# Replacements in a nanobody against a UspA domain-containing protein

The starting design is a 117-residue nanobody (VHH), modelled against a helix and neighbouring strand of a UspA domain-containing protein from Actinomycetes.

Target: MTVVLAYAPGELGTAATRAAARAAVLLGTGVVVVNTTRGDRLVDPRWADHDQLVEVGTILEEAGVEHEVRHLQSSALPAEVVLGVAAEVDADLVVVGVRHRTPVGKLVLGSTAQQILLGAACPVLAVKPPAR

Starting design: EVQLVESGGGLVQPGGSLTLSCAASGFTISESDMAWYRQAPGKKRELVAYIVDEDNAAYMKSVKGRFTISRDNAKNSVYLQMNSLRAEDTAVYYCAAVPDDSLKAYWGQGTLVTVSS

All structures and binding effects here are computed, not measured. Numbering is sequential along each chain and follows no antibody scheme.

On the helix, binder D33 forms a salt bridge with target R22, while binder A35, Y37, A96, V98 and A105 gather around target L26. Binder Y50 hydrogen-bonds to the backbone of target A23 and, with its CDR2 neighbours V52 and A58, meets the strand at target L125. Binder D55 pairs with target R101. Each step modifies the baseline, the best design so far.

(1) V52->T replaces a CDR2 valine that rests on target L125. The predicted result is a gain in affinity, and T52 enters the baseline. Threonine keeps the L125 contact with a similarly sized, more polar side chain, while the salt bridge from binder D55 to target R101 disappears. These contacts do not explain the gain.

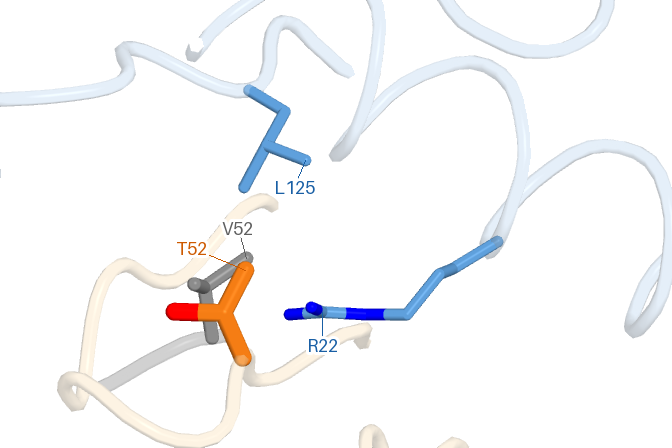
V52->T near target R22 and L125, with the old side chain gray, the new one orange and target residues blue. These views use one predicted model apiece and draw its polar contacts as dashes; only those that persist from model to model count as bonds in the text.

(2) Y50->H + E54->L + A97->K alters CDR2 and CDR3. Y50 contacts target A23, L26 and L125, E54 grazes target K128 to P130, and A97 grazes target L26. After these replacements, the binder is predicted to hold on far more loosely than the baseline, which stays. No reliable pose emerges. Losing the tyrosine's hydrogen bond could matter, but the three effects cannot be separated.

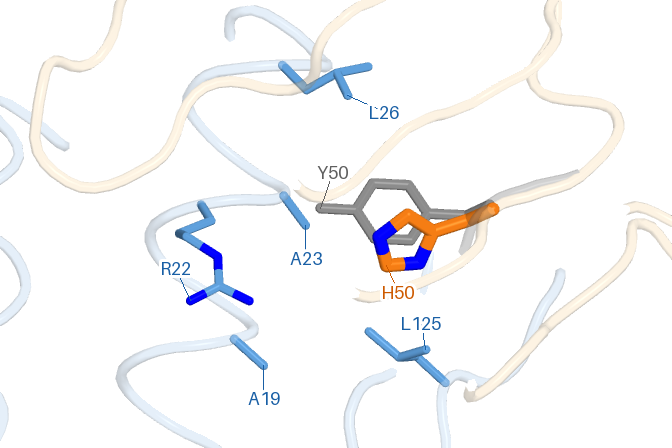
Y50->H laid onto the earlier pose, with target A19, R22, A23, L26 and L125.

(3) A96->F enlarges a CDR3 alanine lying against target L26. In the prediction, the change seems to hurt badly, and it is dropped. The variant cannot be placed with confidence, possibly because the space beside L26 is too narrow for an aromatic ring.

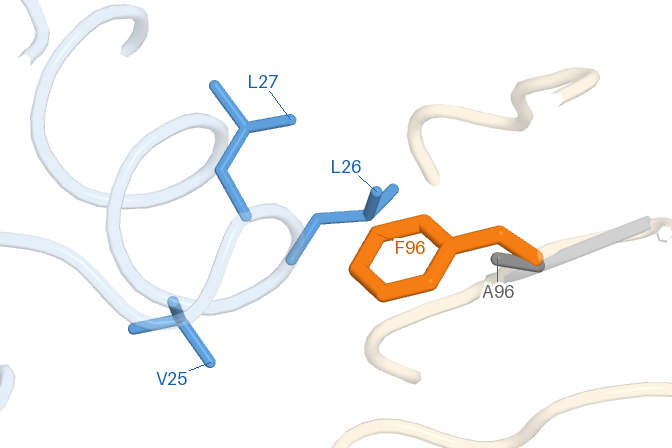
A96->F laid onto the earlier pose, with target V25, L26 and L27.

(4) D100->V replaces a CDR3 aspartate with no steady target contact. This binder is a much stronger predicted hit and becomes the baseline. V100 packs against target R22, as binder V98 and L103 now do, and binder A105 picks up contact with target V25. Valine plausibly suits the hydrocarbon stem of the arginine and helps the loop settle on the helix.

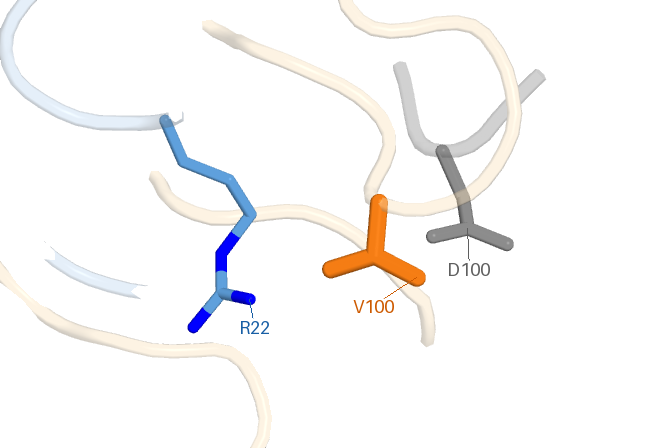
D100->V beside target R22.

(5) A105->Y changes the CDR3 alanine sitting on target V25. Versus the baseline, the variant is predicted to bind far worse, so alanine stays. There is no dependable pose to inspect, but a phenol ring may not fit where a methyl group already reaches the helix.

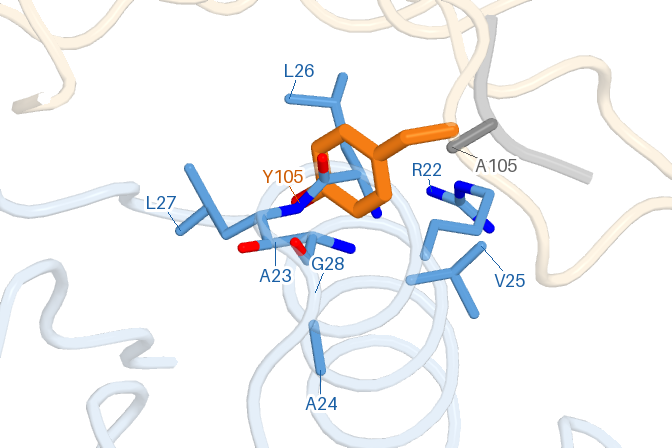
A105->Y laid onto the earlier pose, with target R22 through G28.

(6) A58->L + A96->I enlarges two alanines: A58 in CDR2 lies along target P123, V124 and L125, and A96 meets target L26. With both replacements, engagement is expected to be severely impaired, and neither is kept. The complex has no convincing arrangement. Crowding at either site, or both, is a reasonable inference.

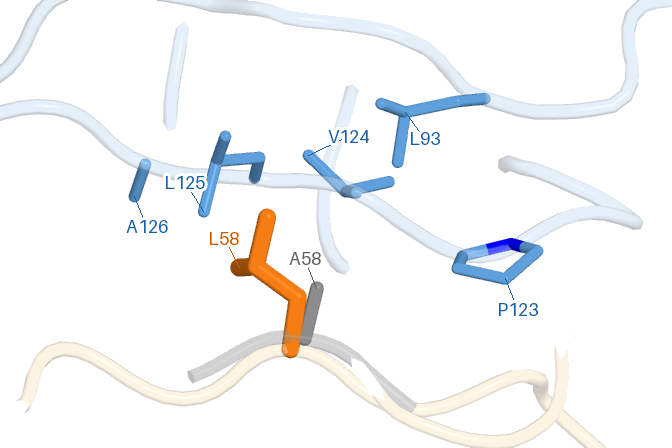
A58->L laid onto the earlier pose, with target L93 and P123 through A126.

(7) E54->M + N56->D + A57->T changes three lightly engaged CDR2 residues. E54 brushes target P130 and A131, N56 brushes target L125, A126 and K128, and A57 brushes target V124. The computed outcome is a probable gain in affinity, and all three carry forward. M54 packs against target A131, D56 forms a salt bridge with target K128, and T57 only skims the strand. The added packing or the charge pair could help, but neither is isolated here.

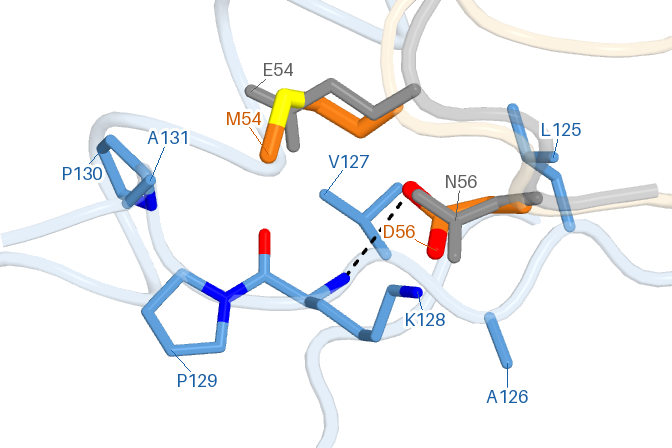
N56->D and E54->M beside target L125 through A131.

(8) L103->M replaces a CDR3 leucine touching target R22 and A63. Afterwards, the modelled binder holds on about as tightly as the baseline, which keeps leucine. Methionine retains R22 and trades A63 for target A21, apparently an even exchange of nonpolar contacts.

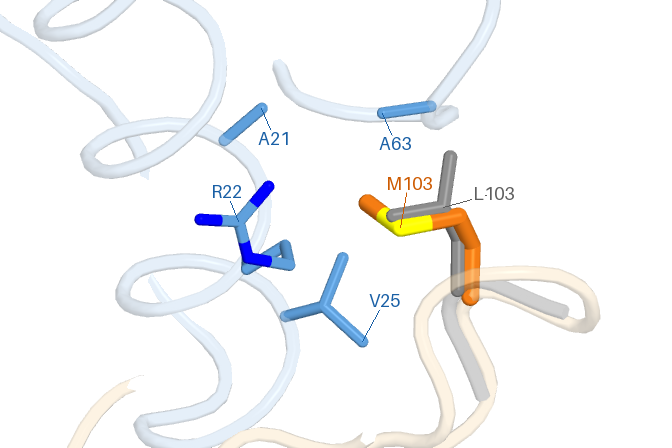
L103->M among target A21, R22, V25 and A63.

(9) Y50->I removes the tyrosine that hydrogen-bonds to the target A23 backbone and packs against target A23, L26 and L125. The change is predicted to hurt, and Y50 stays. Isoleucine scarcely reaches those residues, and binder A96 loses contact with target L26. The site probably needs tyrosine's reach, its hydroxyl or both.

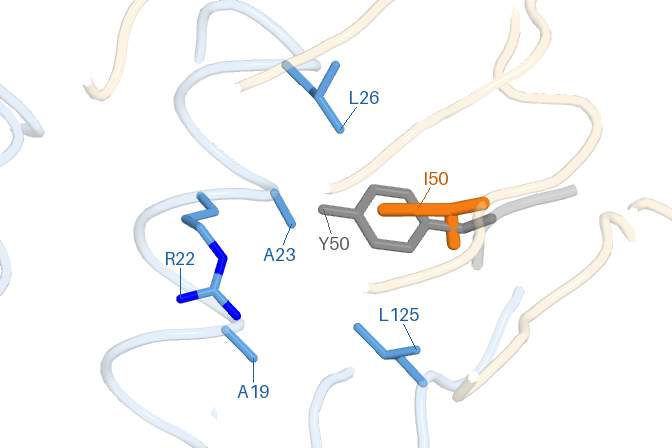
Y50->I among target A19, R22, A23, L26 and L125.

(10) D33->Y + A97->S + V100->Y changes two partners of target R22, the salt-bridging D33 in CDR1 and V100 in CDR3, along with A97 at the edge of target L26. This binder is a far weaker predicted hit than the baseline and is set aside. Its pose is unresolved. The lost charge pair or two bulky rings near R22 might be responsible, though the serine cannot be excluded.

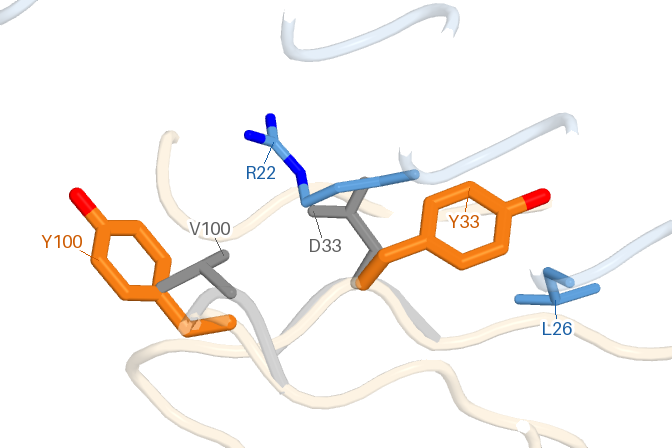
D33->Y and V100->Y laid onto the earlier pose, with target R22 and L26.

(11) D53->F + M54->E alters adjacent CDR2 residues: D53 just reaches target R22, and M54 rests on target A131. Versus the baseline, the pair is predicted to bind better, and both are adopted. F53 packs against R22, while the restored E54 gives up A131 and only grazes target P130. Aromatic rings pair well with arginine, so the new contact is a plausible cause, although F53 is not tested alone.

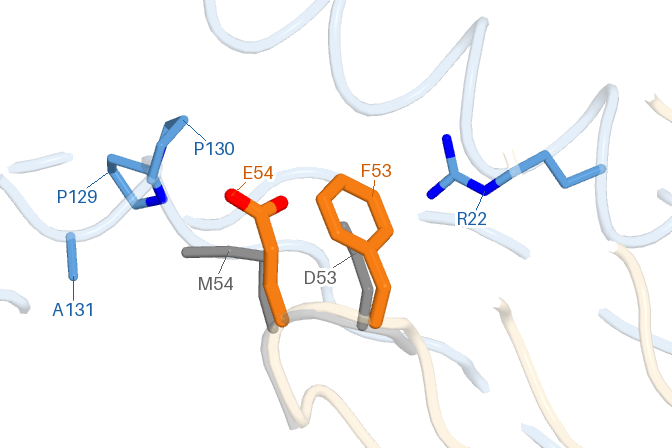
D53->F and M54->E with target R22, P129, P130 and A131.

(12) E54->L + A58->V + A105->Y replaces a glutamate skimming target P130, an alanine on target V124 and L125, and an alanine on target V25. If the binder takes these on, its predicted engagement is greatly impaired, so the baseline stands. No trustworthy pose results. A105->Y alone is very damaging in step 5 and could suffice here, leaving the other two unjudged.

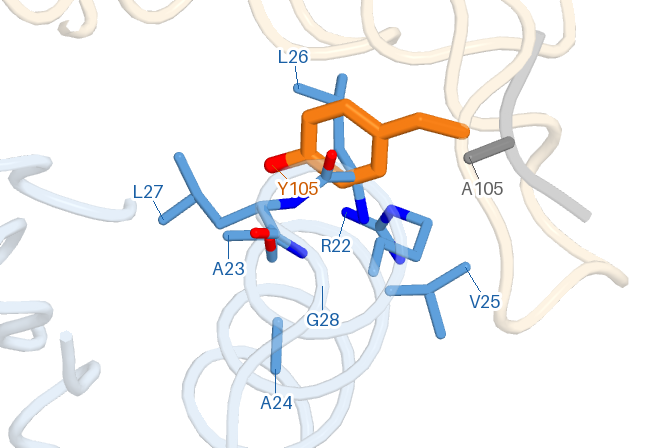
A105->Y overlaid on the earlier pose, beside target R22 through G28.

(13) E31->D shortens a CDR1 glutamate that has no lasting contact with the target. The prediction suggests no real difference, and E31 remains. Aspartate likewise finds no partner, as might be expected when the same charge is kept outside the interface.

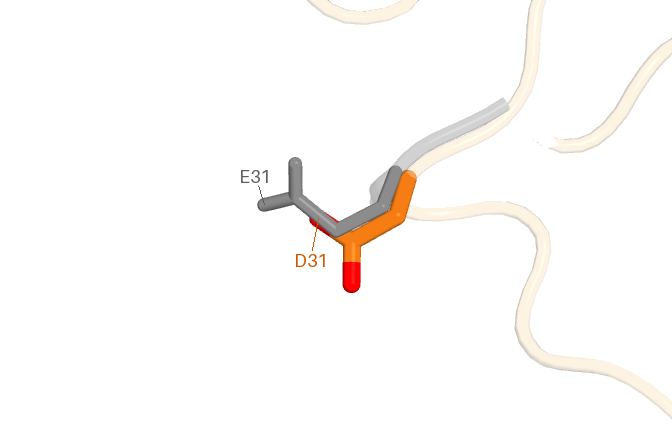
E31->D, with no target residue close enough to draw.

(14) D56->G + A105->I replaces the aspartate that lies against target V127 and pairs with target K128, and the alanine on target V25. After both, the binder is expected to hold on far more loosely, and neither carries forward. G56 only brushes target L125 and A126, while I105 contacts target V25 and L26. Binder Y50 loses its hydrogen bond, and binder L47 and V98 lose target L27 and V25, respectively. Extra bulk at 105 or a more flexible CDR2 may shift the whole interface.

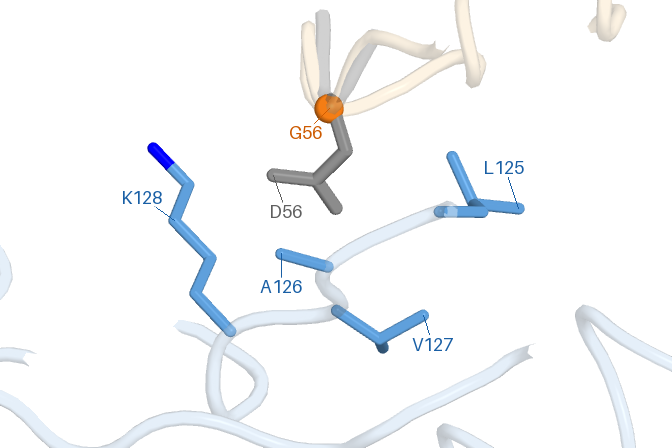
D56->G beside target L125 through K128.

(15) D56->Q + A96->L + L103->E changes that same aspartate, the alanine on target L26, and the leucine on target R22 and A63. The combination seems to hurt predicted binding and is discarded. Q56 still meets target V127 and K128 but forms no salt bridge. L96 keeps target L26, which binder A105 now also touches, and E103 keeps A63 but loses R22. Reduced cover of R22 is one of several possible causes.

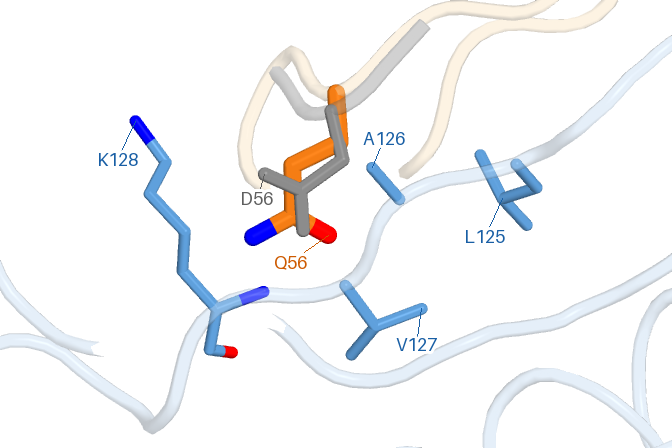
D56->Q beside target L125 through K128.

(16) D56->N, on its own, neutralizes the salt-bridge partner of target K128. This binder is a comparable predicted hit to the baseline, which retains D56. Asparagine makes only glancing contact with target L125 through K128. The salt bridge therefore seems dispensable, and is a doubtful explanation for steps 7, 14 and 15.

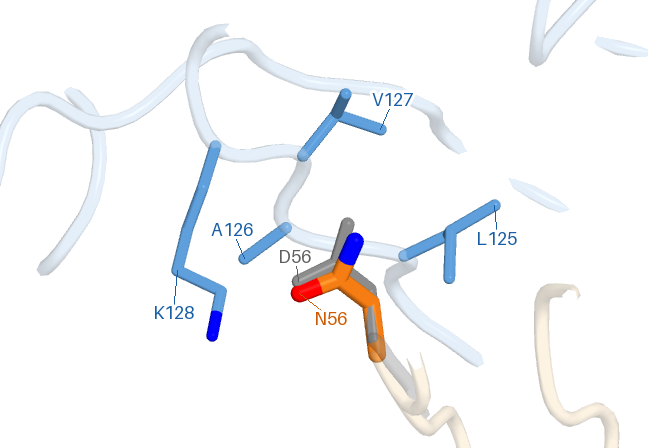
D56->N beside target L125 through K128.

(17) T52->I replaces the CDR2 threonine resting on target L125. Versus the baseline, the variant is computed to bind far worse, and T52 stays. Isoleucine still meets L125, but binder L47 loses target L27 and binder E54 gains a salt bridge with target R22. Since threonine also outperforms valine, this position may prefer a small, partly polar side chain.

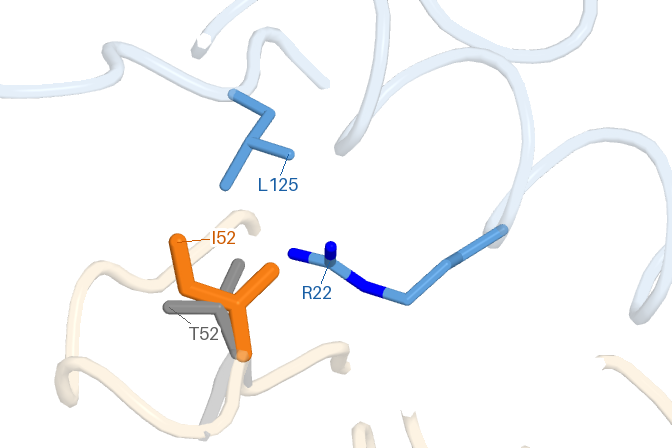
T52->I near target R22 and L125.

The best design is the baseline from step 11, carrying V52->T + D53->F + N56->D + A57->T + D100->V. It is predicted to bind far better than the start, with a confidently modelled interface.

Final design: EVQLVESGGGLVQPGGSLTLSCAASGFTISESDMAWYRQAPGKKRELVAYITFEDDTAYMKSVKGRFTISRDNAKNSVYLQMNSLRAEDTAVYYCAAVPVDSLKAYWGQGTLVTVSS

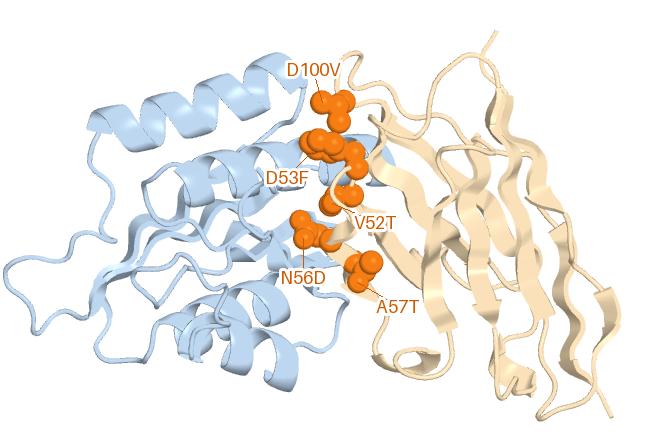
The final complex, with the target pale blue, the binder pale orange and side chains that differ from the start as orange spheres.

The predictions favor a binder that surrounds target R22 and L26 on the helix while lying close against target L125. Around R22, they favor an acidic partner at binder D33 and nonpolar packing from F53, V98, V100 and leucine or methionine at 103. Of these, V100 has the clearest individual support. Between helix and strand, they favor tyrosine at binder position 50 and threonine at 52. The framework also contributes: binder Y37 and R45 hydrogen-bond to the target helix backbone, L47 covers target L27, and K44 pairs with target D90.

Binder positions 31 and 56 tolerate conservative replacements, and a charge at 56 appears optional. The main thing to avoid is bulk where a small side chain already meets the target. Isoleucine at 52, phenylalanine at 96 and tyrosine at 105 each sharply weaken predicted binding. Alanine remains the favored choice at 96 and 105 and, less certainly, at 58, which is only enlarged alongside other replacements.